# Side-chain replacements in a nanobody against a thioredoxin-like fold protein

The target is a thioredoxin-like fold domain-containing protein from Alphaproteobacteria.

Target sequence: MGNFLKSASLSIILLFSVATSQAAELLMFEHVGCVVCKKFKAEMLPKYLTSKYAKEMPIRSIVAGDDAAYEGITLKSYPFYYSPTFILVEDNKELVRIRGFGGEELFWQQIANIYANHKHKFKS

Starting nanobody, numbered sequentially: QVQLQESGGGLVQAGGSLRLSCAKSGRTFGRYSTGWFRQAPGKEREFVAAISGDGKLTNYADSVKGRFTILRDKGMNTAYLQMNSLEPEDTAVYYCAAFLGNPRSGSWEVFWGQGTQVTVSS

Modelled complex:
Amino acid sequence: MGNFLKSASLSIILLFSVATSQAAELLMFEHVGCVVCKKFKAEMLPKYLTSKYAKEMPIRSIVAGDDAAYEGITLKSYPFYYSPTFILVEDNKELVRIRGFGGEELFWQQIANIYANHKHKFKS
Amino acid sequence: QVQLQESGGGLVQAGGSLRLSCAKSGRTFGRYSTGWFRQAPGKEREFVAAISGDGKLTNYADSVKGRFTILRDKGMNTAYLQMNSLEPEDTAVYYCAAFLGNPRSGSWEVFWGQGTQVTVSS
């Protein structure tokens, strides 16, 4: 009686289960000493962080050599061939990537396109 | 906890100048960039200027280029916005912001000041 009842109660509690999906992130893969990455952080990052996109696609940096920073994330290919490389990830899977930083106007066009094409997958 | 305090706002005639200050208090574990934003009544907040943590890289909104200059104190605790040739369209509440990178996670946090009113009369 007691053991089965404990199991039944535990089963009810375990209906908390399994968390579902990971929210979207914009991962910025970069090399140490990357000049273009410094330019992005100085010129673009303040505007991105205060934009509507940052709420739904929060950005974070991953520096080459820090493999733990993206452990468990499935990427389509090696992320450090170009620095920076921006990868939109949702549910721990790569959706799309941007190679390099070609300036503010182009970056906004790329971000707006990604948002329009993928926003139905975002969890917020 | 990081706190930002703006000062230097006020009323000025068109063509005049003002210098805004943004003082940061609280401990940080790295360099951070500082920005100025503004919000006019009935409009969305817009970017004005930013300066990198080492003070070497700056960026300006097109509407203020050549008129505004962002500066940073050597101690890295105070940023300034020198505003010259002010126009009535510059009337807004001006906010400073600090952009702090987290060295462990790679994410960023944004901290805002309380704002300072700038009013440019015709």

All structures, and all judgements of whether binding strengthens, weakens or holds, come from computation rather than measurement.

## The margins of the binding loops

The first design changes the binder's Leu57 to Ile in CDR2 and Glu109 to Thr in CDR3, and predicted binding is essentially unchanged. Ile57 rests against the target's helical residues Lys38 and Ala42 just as leucine does, suggesting that either branched shape fits. Neither residue at position 109 holds a lasting target contact. The starting nanobody remains the working design.

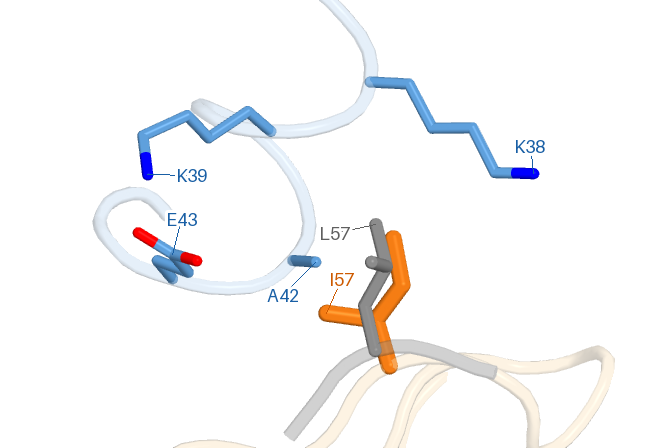
Leu57 to Ile beside target Lys38 and Ala42, with the old side chain gray, the new one orange and target residues blue. Only one of the repeated predictions is pictured each time, with dashes for its possible hydrogen bonds; the text follows the consensus of the predictions, so the two can differ.

Pairing Leu57 to Ile with Ser107 to Leu in CDR3 gives a poorer predicted binder. Position 57 keeps its contacts. Where serine only grazes the target's strand residues Ile59 and Arg60, leucine lies against Arg60, and the binder's Trp108 gains hydrogen bonds to target Ile59 and Ser61. However, binder Phe99 loses contact with target Thr50, so a closer fit at the strand may come at the helix's expense.

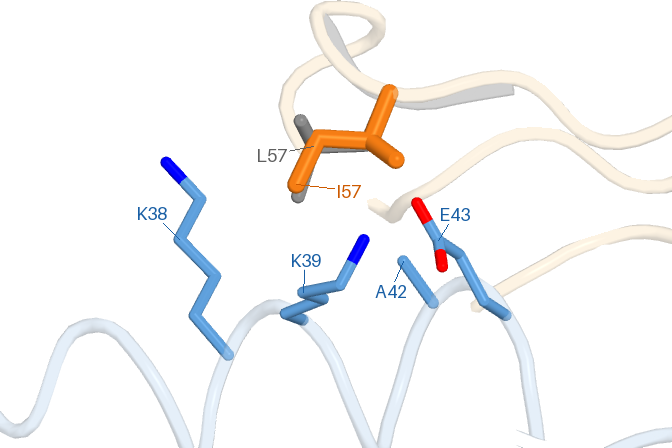
Leu57 to Ile, with target Lys38, Lys39, Ala42 and Glu43.

The next design combines Arg31 to Glu in CDR1 with Ser107 to Leu, for a large predicted loss. Arg31 has no persistent target contact to give up and Ser107 only a faint one, yet the variant cannot be placed reliably on the target. The contacts do not explain this.

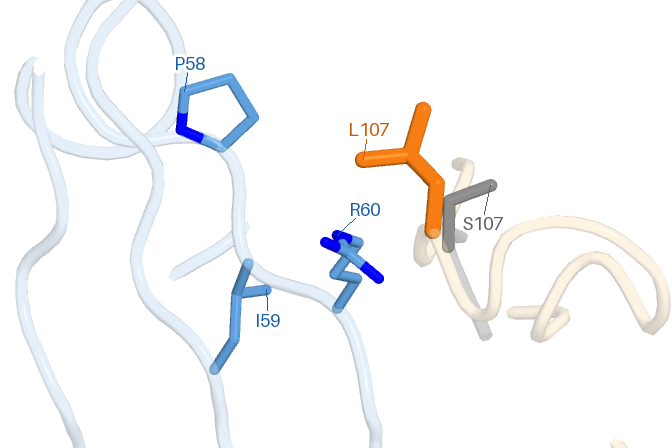
Ser107 to Leu near target Pro58, Ile59 and Arg60.

With Ser107 to Leu and Glu109 to Thr, the nanobody is a much poorer predicted binder, again without a dependable bound arrangement. The replacements flank the binder's Trp108, which in the working design lies against target Lys41, Leu45, Leu49 and the strand from Ile59 to Ser61. Altering both neighbours may disturb how the loop presents this ring.

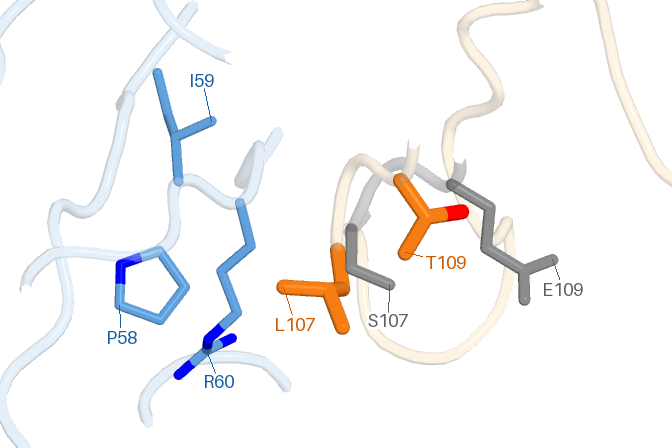
Ser107 to Leu and Glu109 to Thr, with target Pro58, Ile59 and Arg60.

## CDR2 and the helical face

Changing Ala50 to Leu and Asn59 to Arg, both in CDR2, brings a large predicted loss. In the working design, Ala50 fits against target Pro46, while Asn59 touches target Glu43 and hydrogen-bonds to its backbone. No credible complex emerges for the variant. Leucine may crowd the proline, and arginine, though opposite in charge to Glu43, may be too long to keep the backbone bond.

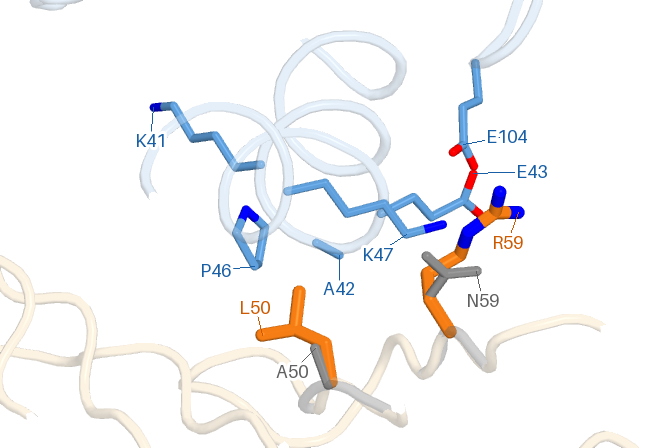
Ala50 to Leu and Asn59 to Arg, overlaid on the earlier pose near target Glu43 and Pro46.

Ala50 to Tyr with Asn59 to Lys also makes a much poorer predicted binder, whose position on the target is uncertain. Once more a bulky group replaces the methyl facing target Pro46, and a long cation replaces the short amide at target Glu43. Both designs suggest limited room here, although neither separates the two positions.

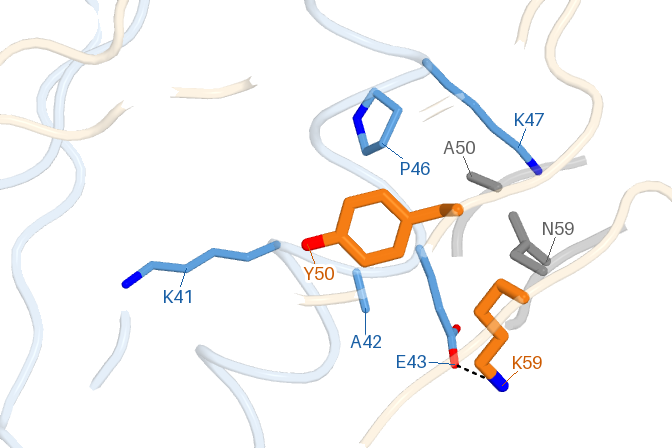
Ala50 to Tyr and Asn59 to Lys beside target Glu43, Pro46 and Lys47.

## CDR1 and the target's Lys41

Replacing Arg31 with Glu and Ser33 with Val in CDR1 produces a large predicted gain. Unlike arginine, which shares its charge with target Lys41, Glu31 settles against that lysine and forms a salt bridge, despite the like charge of target Glu30 nearby. Ser33 skims target Pro46, whereas Val33 also lightly reaches Lys41 and Ala42. Elsewhere, the binder's framework Phe37 gains contact with Pro46, and Trp108 hydrogen-bonds to target Ser61.

The charge pairing is a plausible contributor, but Glu31 does not suffice alongside Leu107 in the earlier design, so the credit belongs to the pair. This becomes the working design.

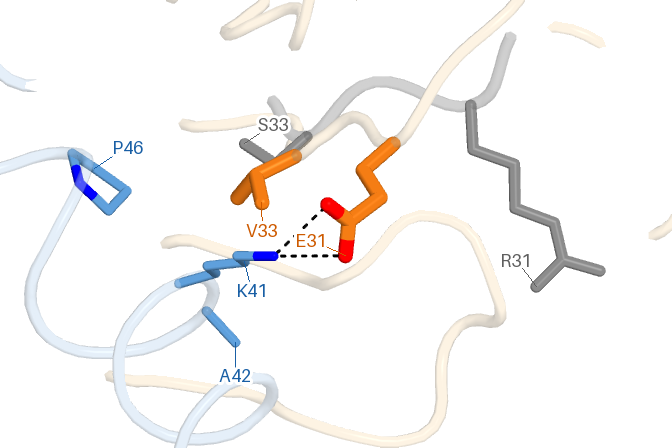
Arg31 to Glu and Ser33 to Val, with target Lys41, Ala42 and Pro46.

From there, Glu31 to Asp with Ser107 to Ala leaves predicted binding about level. The shorter acid retains the salt bridge to target Lys41, and alanine brushes target Ile59 and Arg60 as serine does, so the hydroxyl appears dispensable. Neither replacement is carried forward.

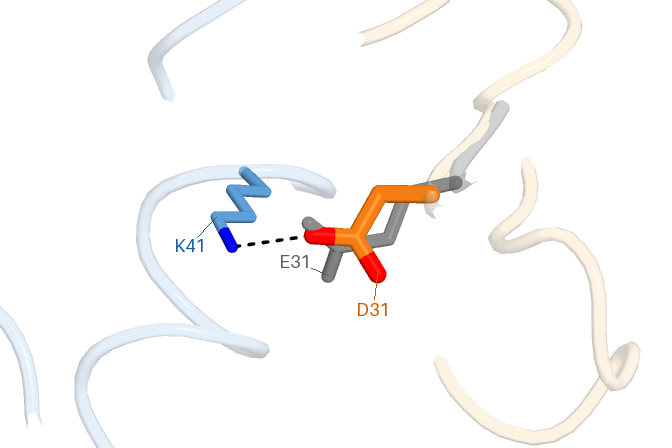
Glu31 to Asp beside target Lys41.

## CDR3 and its neighbours across helix and strand

A design carrying Thr58 to Arg in CDR2 and Ser105 to Asp in CDR3 is a poorer predicted binder. Position 58 loses its glancing contact with target Glu43, and Asp105, like serine, stays at the fringe of target Arg60 and Ser61. Although the new charges look complementary, no salt bridge forms, and the nanobody shifts on the target.

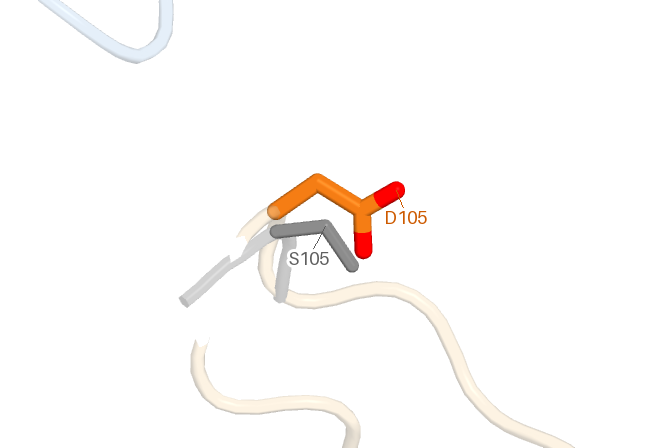
Ser105 to Asp, with no target residue close enough to draw.

Glu31 to Asp together with Phe99 to Leu in CDR3 results in a large predicted loss. The phenyl ring spans target Pro46, Leu49 and Thr50, whereas leucine meets Leu45 instead. Asp31 now has no stable target contact, although the binder's framework Phe47 picks up Pro46. Because aspartate is tolerated earlier, removal of the ring is the likelier cause.

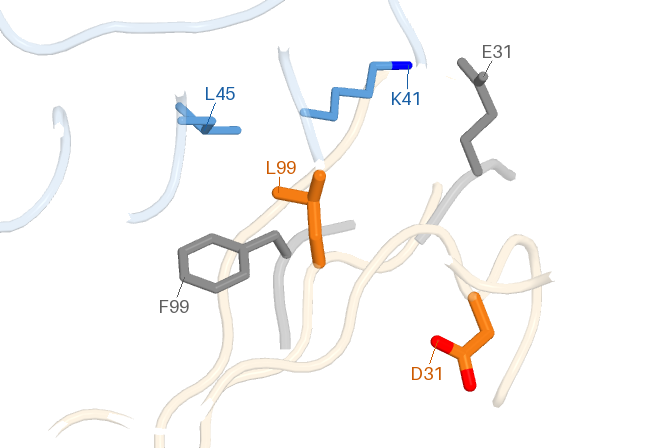
Phe99 to Leu and Glu31 to Asp near target Lys41 and Leu45, with the old binder overlaid on the new pose.

Changing Phe99 to Met and Gly106 to Glu yields a much poorer predicted binder, for which no trustworthy placement is found. Flexible methionine may be a weak substitute for a flat ring on the target helix. Gly106 normally makes a main-chain hydrogen bond with target Ser61, and a side chain could hinder that close approach. Either replacement could be responsible.

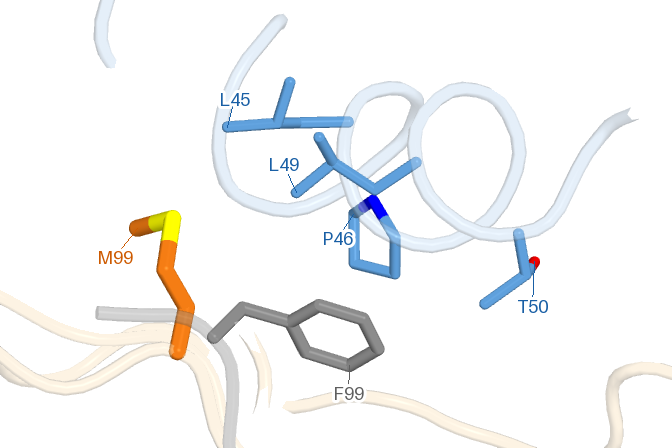
Phe99 to Met, overlaid on the earlier pose beside target Leu45, Pro46, Leu49 and Thr50.

Ser105 to Thr combined with Ser107 to Leu gives a predicted gain. Thr105 remains marginal to target Arg60 and Ser61, while Leu107 turns serine's faint touch into packing against Arg60. The binder's Trp108 gains a main-chain hydrogen bond with target Ile59 and packing against Ile59 and Arg60, although binder Val110 leaves target Leu49.

Leu107 accompanies losses in earlier designs, so its value appears to depend on context. Here it has Glu31, Val33 and Thr105 for company, and Phe99 keeps its hold on target Thr50. Both replacements enter the working design.

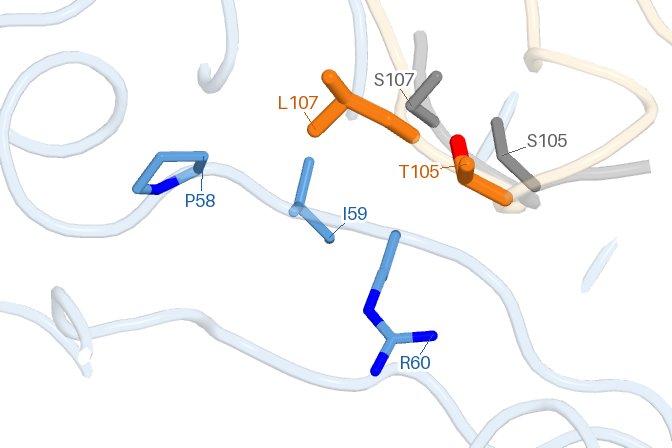
Ser105 to Thr and Ser107 to Leu, with target Pro58, Ile59 and Arg60.

Next, Pro103 to Ala and Glu109 to Thr make a poorer predicted binder. Position 103 has no settled target contact either way, and position 109 loses only a slight touch on target Leu49. Yet Trp108 gives up its main-chain bond to target Ile59 and its packing on Ile59 and Arg60, as Val110 returns to Leu49. The effect is probably indirect, perhaps through loss of proline's restraint on the loop.

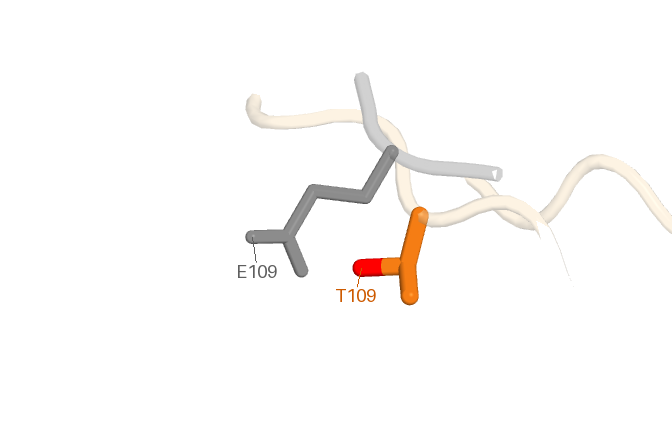
Glu109 to Thr, with no target residue near enough to show.

When Val33 to Thr is paired with Thr105 to Ser, the result is a large predicted loss. In place of valine's light contacts, Thr33 hydrogen-bonds to the backbone of target Lys41 and presses on Pro46, while position 105 stays peripheral. Val110 again returns to target Leu49, and Trp108 loses the same interactions with Ile59 and Arg60. The new polar contact seemingly fails to offset a looser fit along the strand, though neither replacement can be singled out.

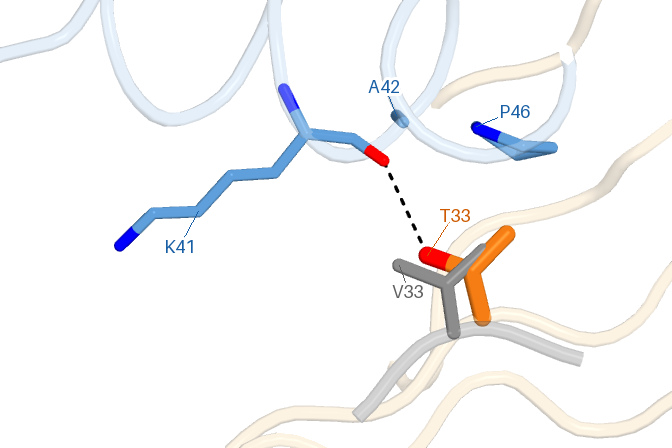
Val33 to Thr beside target Lys41, Ala42 and Pro46.

Gly106 to Gln with Trp108 to Asp gives a much poorer predicted binder, with no well-defined complex. A small, charged aspartate is unlikely to replace an indole that covers target Leu45, Leu49 and Ile59, and glutamine may also disturb the glycine's main-chain bond with target Ser61. The working design stands.

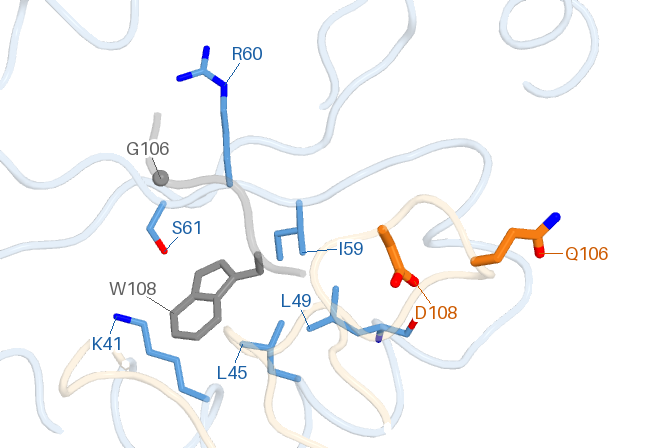
Gly106 to Gln and Trp108 to Asp, overlaid on the earlier pose near target Leu45, Leu49, Ile59 and Ser61.

## The interface as a whole

The best design overall carries Arg31 to Glu, Ser33 to Val, Ser105 to Thr and Ser107 to Leu. It is a much better predicted binder than the starting nanobody, and its interface is modelled with confidence.

Final sequence: QVQLQESGGGLVQAGGSLRLSCAKSGRTFGEYVTGWFRQAPGKEREFVAAISGDGKLTNYADSVKGRFTILRDKGMNTAYLQMNSLEPEDTAVYYCAAFLGNPRTGLWEVFWGQGTQVTVSS

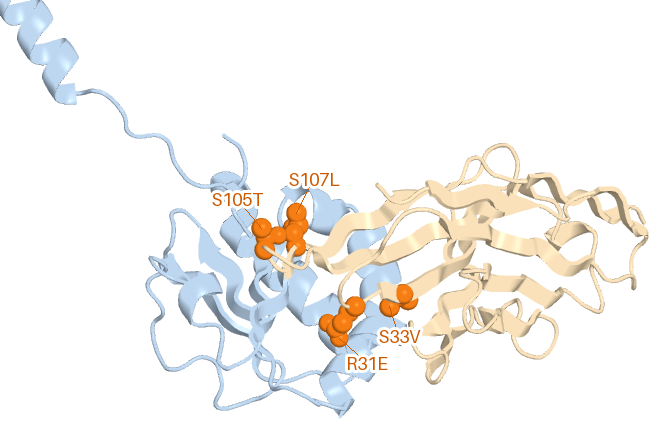
The final complex, with the target pale blue, the binder pale orange and side chains that differ from the start as orange spheres.

The predictions favor a binder that holds the target's helical face and adjoining strand together. Aromatic side chains form the core: binder Phe37, Phe47, Phe99 and Trp112 cover target Pro46, Lys47, Leu49 and Thr50, while Trp108 bridges helix and strand. The backbones of Gly106 and Trp108 pair with target Ser61 and Ile59. Around this core, the favored binder has an acid at 31 facing target Lys41 together with valine at 33, a branched hydrophobic residue at 57, and compact Ala50 and Asn59. Leu107 is favored only alongside Thr105 and the CDR1 replacements.

The same predictions argue against combining bulk at 50 with a long cation at 59, and against designs that remove the rings at 99 or 108 or enlarge Gly106. They also counsel care with CDR3 residues that scarcely meet the target, since these may determine how Trp108 sits along the strand.